# Mutating a helical minibinder against a rhodanese domain protein

The starting design was an 82-residue, three-helix minibinder that lay with its first and third helices against a bacterial rhodanese domain-containing protein. All structures and binding effects described here were computed, and none was measured in a laboratory.

Target sequence: MTLRSRTLVASLIAASFALAGCGDNQFEQEVKLEQSAVQLAQEAQQGGYQLLTVAELKTRMDKGEELVIIDTMPYEDSYKKEHIPGAKNFVFVKEAKSGDNWSEIVEGSGTAEQFQALLGEDKARPVVIYCGFVKCGRSHNAAAWAVNQGYQQVYRVPGGIFAWKGAGYPVTAE

Starting binder: QSLREQAMNMHLELVQMQEELDFGSPESPRVQAEIAAAREELRAVVRAGPGSPEEKAELLQLVDENAARNAAERAAWERRQQ

Predicted structure:
Amino acid sequence: MTLRSRTLVASLIAASFALAGCGDNQFEQEVKLEQSAVQLAQEAQQGGYQLLTVAELKTRMDKGEELVIIDTMPYEDSYKKEHIPGAKNFVFVKEAKSGDNWSEIVEGSGTAEQFQALLGEDKARPVVIYCGFVKCGRSHNAAAWAVNQGYQQVYRVPGGIFAWKGAGYPVTAE
Amino acid sequence: QSLREQAMNMHLELVQMQEELDFGSPESPRVQAEIAAAREELRAVVRAGPGSPEEKAELLQLVDENAARNAAERAAWERRQQ
Repeated sequence: MTLRSRTLVASLIAASFALAGCGDNQFEQEVKLEQSAVQLAQEAQQGGYQLLTVAELKTRMDKGEELVIIDTMPYEDSYKKEHIPGAKNFVFVKEAKSGDNWSEIVEGSGTAEQFQALLGEDKARPVVIYCGFVKCGRSHNAAAWAVNQGYQQVYRVPGGIFAWKGAGYPVTAE
Repeated sequence: QSLREQAMNMHLELVQMQEELDFGSPESPRVQAEIAAAREELRAVVRAGPGSPEEKAELLQLVDENAARNAAERAAWERRQQ
């Protein structure tokens, strides 16, 4: 009796979600994942930076590595509300760009000199850059610029603040 | 979960939709309608939820400020297309 009730409820919930969502089936979802993975790989190749998962970043932080961590999300809607502990904020445009013309990649009035000051003079120090989620191009623009400026260890965390929260890691607010 | 936690999670989902929006895409009108609908759902959750009138007012202001920033971003994009 309880098994039938649970099966019936699960079936009705699944059918409701499928109807309400007009959702992609498992095969269509795989197409979207493929597109995101290929785009991310192309951006990393073009930008010259390396990739980290949020788990790898957390491990490095727990070991006490000195990292420069940059949150590229908008201040009022994201960084102010929550960010990775120790991250500094600098906002880049959300569209991934193939060039490093500062006026095309920065959002707002921030200057290249201000961003470089956040990264610091030691170009051997690891720089970790993230935004909100895998498809967010803000962190690509920042990371590619840092590589072009000669920073030797530049990492993009594609999962960003969403994956950080999804992994259950603590956030800080300003 | 508290109203603040629920509202903040919905706000972040809304921000994700806004970040993925390509204003120049043929899909832009549909995605903008989905964002508007998600914003109204967030307002409805805040209005119907637990908590003080002061907390609800703060959360609704967060939603209103987000809407204003999104409108400004659209206007800026439109100016660049001239």

Helix 1 supplied most of the interface, running past the target's Phe162 and Phe133 and reaching its Lys165, Asp77 and Arg138. Helix 3 lay alongside, meeting the target's acidic loop residues Glu76 and Asp77 as well as its Lys81 and Lys94. This design was the first baseline, and each step was made from, and compared with, the best design so far.

## Step 1: E19A

The binder's Glu19, in helix 1, rested against the target's Met73 and Phe133 and formed a salt bridge with its Arg138. With E19A applied, predicted binding was greatly reduced. The variant could not be placed reliably on the target. Alanine has neither the charge nor the reach to pair with Arg138, which probably explains the loss.

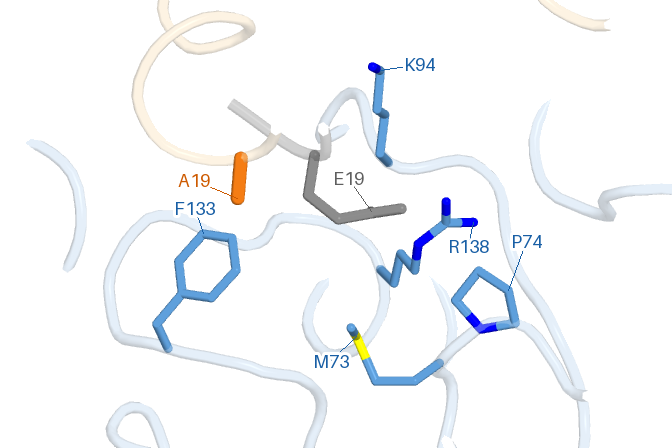
E19A laid onto the earlier pose, with the old side chain gray, the new one orange, and target residues including Met73, Phe133 and Arg138 blue. Dashes in these pictures mark polar contacts in a single prediction; the description keeps to bonds found in a majority of the models.

## Step 2: E13D, V15M, N66Y and E73Q

In the binder, Glu13 grazed target Phe162, Val15 leaned on target Asp77, Asn66 brushed that same aspartate, and Glu73 paired with target Lys94. In silico, this variant's affinity fell far below the baseline. No dependable pose emerged. Methionine and tyrosine may have crowded Asp77 while a salt bridge was lost, but the effects could not be separated.

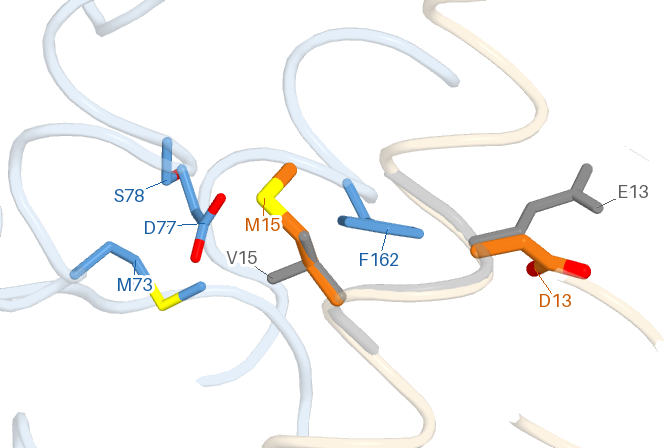
V15M and E13D laid onto the earlier pose, near target Met73, Asp77, Ser78 and Phe162.

## Step 3: N9Q, L12K, Q16V and E20F

These mutations ran along helix 1, where Asn9 hydrogen-bonded to target Lys165, Leu12 lay against target Phe162 and Lys165, Gln16 touched both target phenylalanines, and Glu20 touched Phe133. The predicted outcome for binding was a steep decline. The model found no convincing complex. One plausible contributor was the lysine at position 12, which put a positive charge beside target Lys165 in place of a hydrophobic contact.

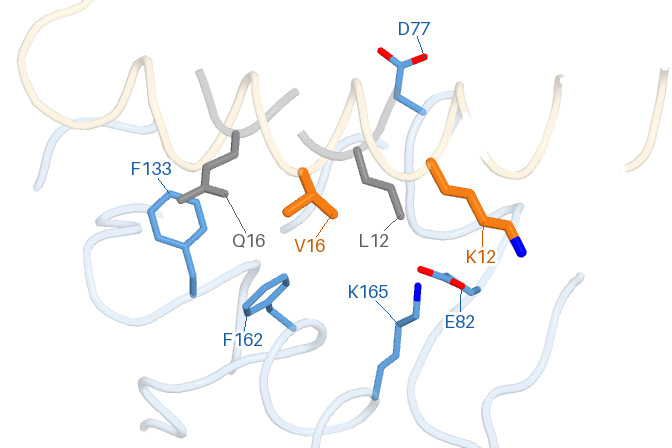
L12K and Q16V, with target residues including Phe133, Phe162 and Lys165.

## Step 4: E19W

Tryptophan replaced the binder's Glu19, the partner of target Arg138 and neighbour of Met73 and Phe133. The computed effect of E19W on binding was strongly detrimental. The binding mode became uncertain. Since both a small and a large nonpolar residue fared badly here, the site probably depended on the carboxylate, and extra hydrophobic surface was no substitute.

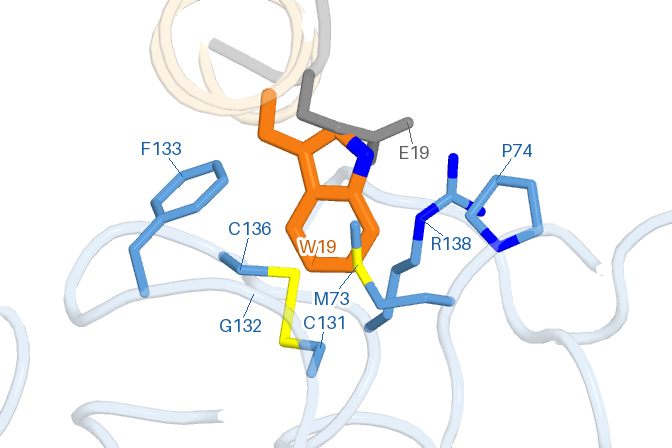
E19W laid onto the earlier pose, among target residues including Met73, Phe133 and Arg138.

## Step 5: H11K, Q16M, E19L and L21R

The binder's His11 sat against target Asp77 and hydrogen-bonded to its backbone. Gln16 touched the target's phenylalanines, Glu19 paired with its Arg138, and the backbone of Leu21, in the loop after helix 1, bonded to its Lys94. With these mutations applied, binding was predicted to be much weaker. There was no trustworthy pose to inspect. Losing Glu19 may have been enough, given steps 1 and 4.

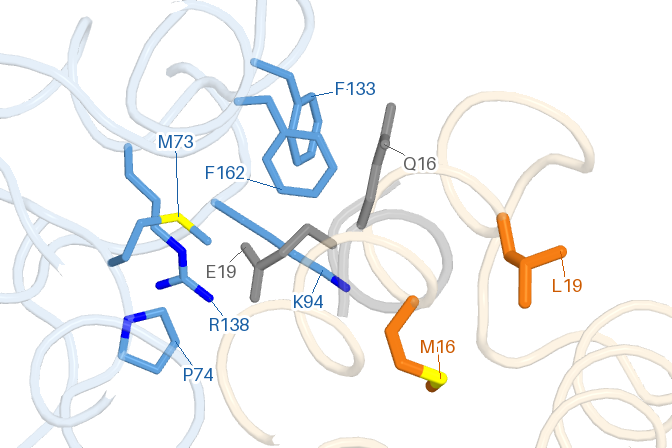
E19L and Q16M laid onto the earlier pose, with target Met73, Phe133, Arg138 and Phe162.

## Step 6: Q16R

The binder's Gln16 lay in helix 1 against target Phe133 and Phe162. In silico, the Q16R variant's affinity improved over the baseline. Arg16 touched the same rings, so the contacts alone did not explain the gain. Arginine's long chain and flat, charged guanidinium group often suit aromatic faces, and a cation–π interaction is a reasonable inference. Q16R was carried forward into the new baseline.

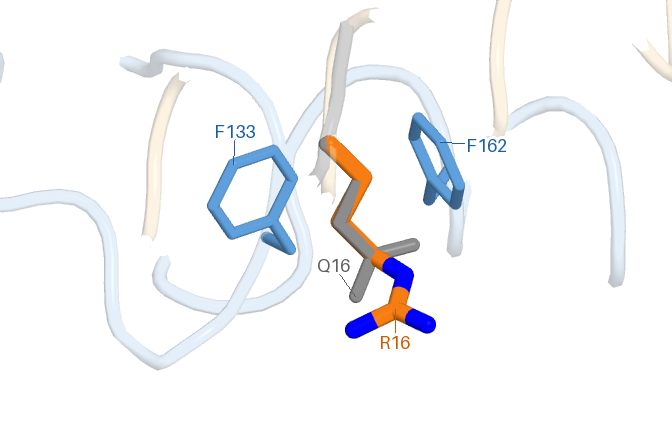
Q16R beside target Phe133 and Phe162.

## Step 7: V15A, L21F, N66D and R69K

In this baseline, the binder surrounded target Asp77 with Val15, a hydrogen bond from Asn66 and a salt bridge from Arg69, which also touched target Glu76. The binder's Leu21 held target Lys94 through its backbone. Once the mutations were made, the modelled outcome was a large decline in binding. The variant had no well-defined placement. Asp66 would have faced Asp77 with a like charge, and the smaller alanine may have loosened the packing there.

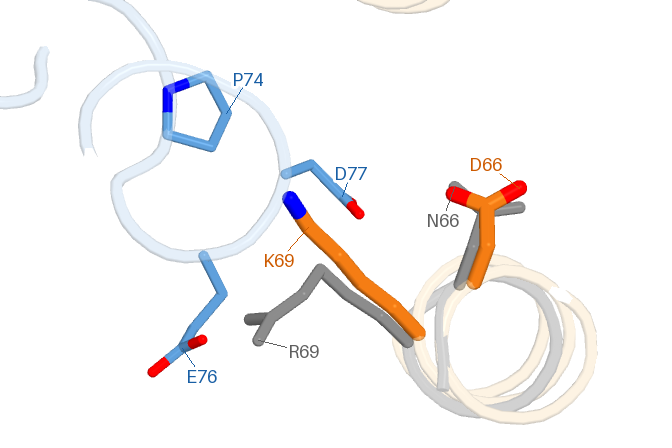
R69K and N66D laid onto the earlier pose, near target Pro74, Glu76 and Asp77.

## Step 8: L12R, L62Q, N66H and E73Y

The binder's Leu12 covered target Phe162 and Lys165. On helix 3, Leu62 just reached target Lys81, Asn66 bonded to target Asp77, and Glu73 paired with target Lys94. The predicted effect of these mutations on binding was severely detrimental. No reliable complex was obtained. As in step 3, a cation at position 12 may have repelled Lys165, although the helix 3 mutations could have mattered as much.

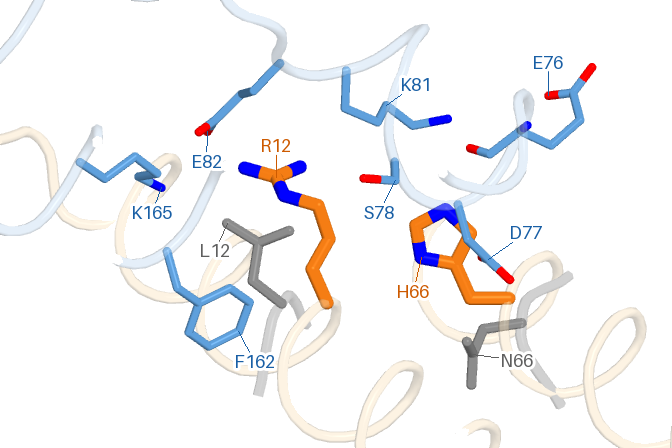
L12R and N66H laid onto the earlier pose, with target Asp77, Lys81, Phe162 and Lys165.

## Step 9: H11K

This mutation changed only the binder's His11, which nestled against target Asp77 and bonded to its backbone. With H11K applied, expected binding dropped sharply. The model could no longer settle on a pose. Lysine looks attractive beside an aspartate, but the site apparently valued a compact ring with a well-placed hydrogen-bond donor above a flexible positive charge.

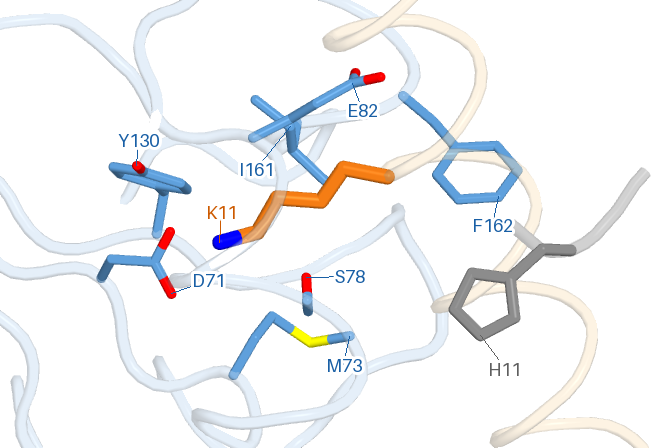
H11K laid onto the earlier pose, with target residues including Met73, Ser78, Glu82 and Phe162.

## Step 10: L12D, R16E, E19Q and N66H

The binder's Leu12 and Arg16 shared target Phe162, Glu19 paired with target Arg138, and Asn66 bonded to target Asp77. In silico, the variant's affinity declined steeply relative to the baseline. Its position on the target was unresolved. Carboxylates are costly to bury against aromatic faces, and glutamine cannot form a salt bridge, so several losses probably added up.

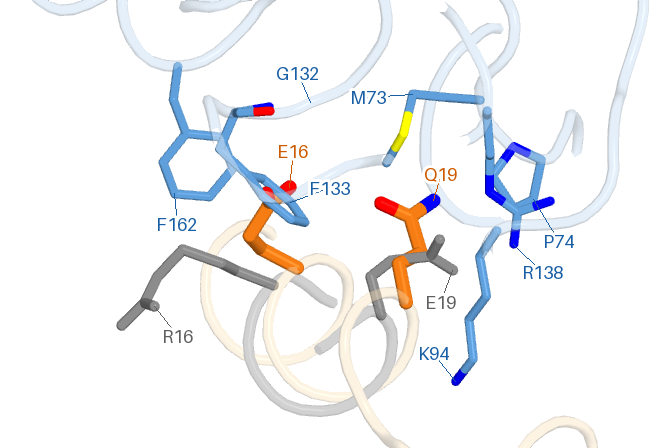
E19Q and R16E laid onto the earlier pose, near target Phe133, Arg138 and Phe162.

## Step 11: N9M, R16V, E19Q and E20Q

These mutations all fell in helix 1, where Asn9 bonded to target Lys165, Arg16 lay on the target's phenylalanines, Glu19 held its Arg138, and Glu20 now touched its Lys135. The computed outcome was much poorer binding. No credible docking arrangement remained. The missing Glu19 charge was again a suspect, and valine was probably too short to span both rings.

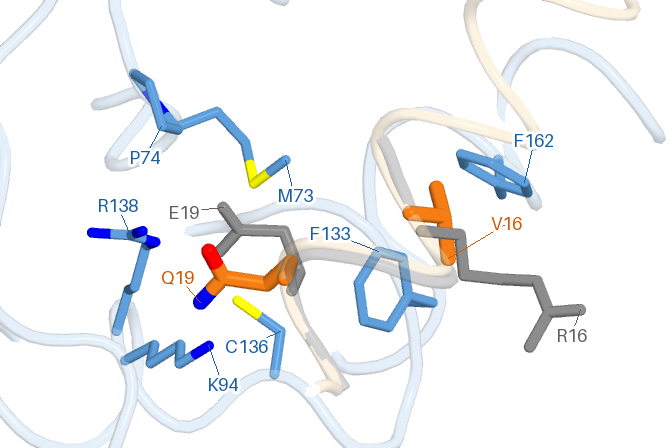
E19Q and R16V laid onto the earlier pose, with target Met73, Phe133, Arg138 and Phe162.

## Step 12: M10Q, E13L, A48R and L62I

The binder's Met10, in helix 1, and Ala48, in helix 2, had no persistent contact with the target. Glu13 only skimmed target Phe162, as Leu62 did target Lys81. The predicted effect of these mutations on binding was strongly favorable.

Leu13 now packed against Phe162 and Ile62 against Lys81, while Gln10 and Arg48 made no lasting target contact. Leucine plausibly gave the aromatic ring a better neighbour than glutamate had, but this step could not assign credit to any one mutation. The gain came even though the binder's Arg69 now lay near the like charge of target Lys81. All four mutations joined Q16R in the baseline.

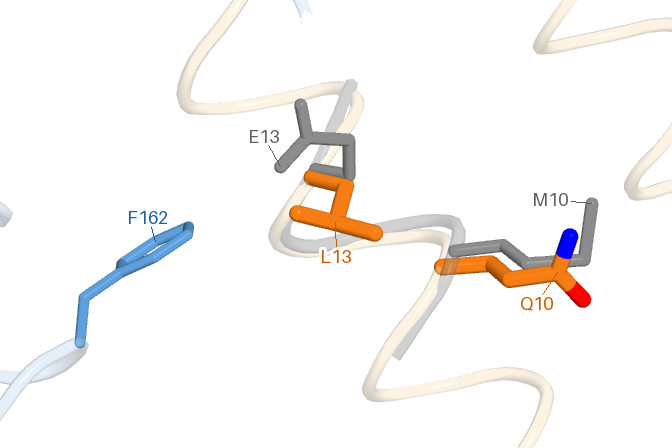
E13L and M10Q, shown with target Phe162.

## Step 13: H11Y, M17S, E20W and R69N

The binder's His11 bonded to the backbone of target Asp77, Met17 had no regular partner, Glu20 touched target Phe133, and Arg69 lay on target Glu76 while pairing with Asp77. With these mutations applied, modelled binding was greatly reduced.

The pose shifted. Tyr11 kept the backbone hydrogen bond and added one to the Asp77 side chain, while Asn69 offered that aspartate a hydrogen bond in place of the salt bridge. Trp20 touched target Phe133 and Phe17, and Ser17 grazed target Ile13. The lost charge pair or the shift may have outweighed these new contacts.

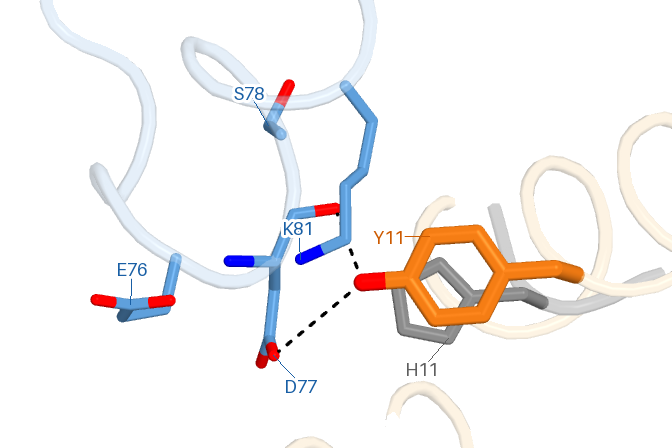
H11Y with target Glu76, Asp77, Ser78 and Lys81.

## Step 14: L13P, E19D, N66I and E73V

The binder's Leu13 rested on target Phe162, and Glu19 engaged target Met73, Phe133 and Arg138, with a backbone bond to Lys94. On helix 3, Asn66 bonded to target Asp77 and Glu73 lightly touched Lys94. In silico, the variant's affinity fell far short of the baseline. The complex could not be modelled with confidence. Proline probably disrupted helix 1, aspartate may have been too short for Arg138, and isoleucine could not replace the asparagine's hydrogen bond.

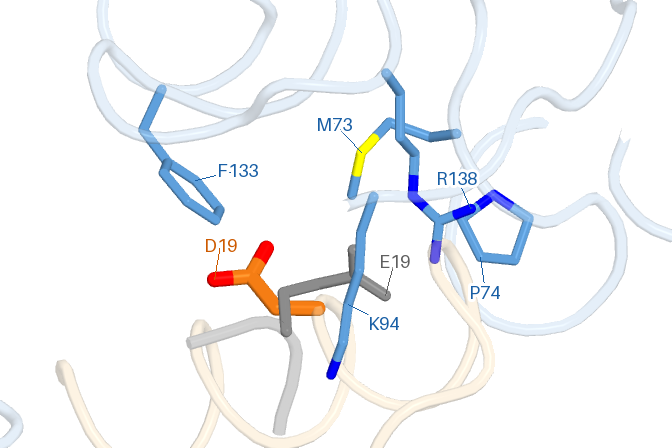
E19D laid onto the earlier pose, near target Met73, Lys94, Phe133 and Arg138.

## Step 15: Q10M

A single mutation returned the binder's Gln10, which had no consistent target contact, to methionine. The predicted outcome for binding was a decline. Met10 made no stable contact either, so the interface did not explain the result, though a polar residue might better suit this part of the helix. The reversion suggested that M10Q had contributed to step 12, and Gln10 stayed.

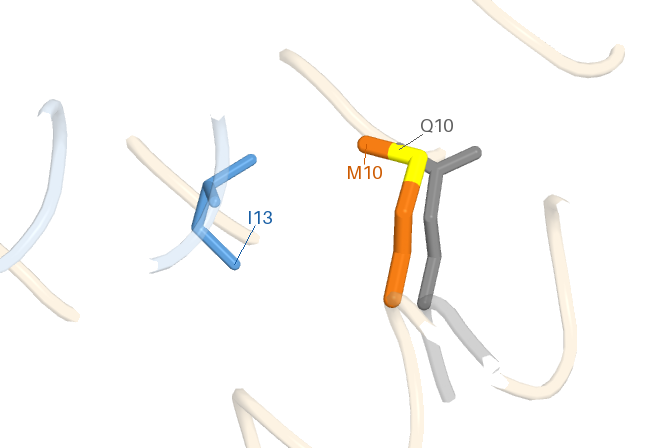
Q10M, shown with target Ile13.

## The final design

The best design came from step 12 and carried M10Q, E13L, Q16R, A48R and L62I. Its predicted binding was far better than that of the start, and its interface was modelled with confidence.

Final binder: QSLREQAMNQHLLLVRMQEELDFGSPESPRVQAEIAAAREELRAVVRRGPGSPEEKAELLQIVDENAARNAAERAAWERRQQ

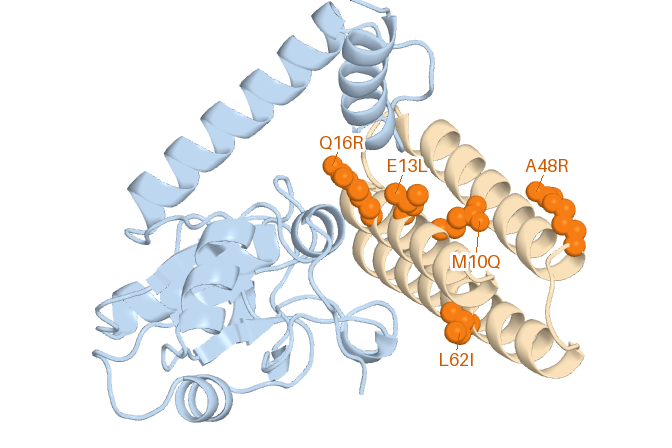
The whole final complex, with the target pale blue, the binder pale orange, and side chains that differ from the start as orange spheres.

## What this target wants from a binder

The predictions favored a helix that covered the target's Phe133 and Phe162 while holding precise polar contacts nearby. Single mutations gave the firmest evidence, supporting glutamate at binder position 19 for target Arg138, histidine at 11 for the backbone of target Asp77, and arginine at 16 across the two rings. Glutamine was also preferred to methionine at 10, for reasons the contacts left open.

Grouped mutations gave softer support to leucines at binder positions 12 and 13 against target Phe162, isoleucine at 62 against target Lys81, and Asn66 and Arg69 facing target Asp77. The best design also kept hydrogen bonds from its Asn9 to target Lys165, and from its backbone around the end of helix 1 to target Lys94.

The predictions argued most clearly against replacing the binder's Glu19 or putting lysine at position 11. More tentatively, they disfavored a charge at 12, proline within helix 1, and bulky or acidic residues at 66.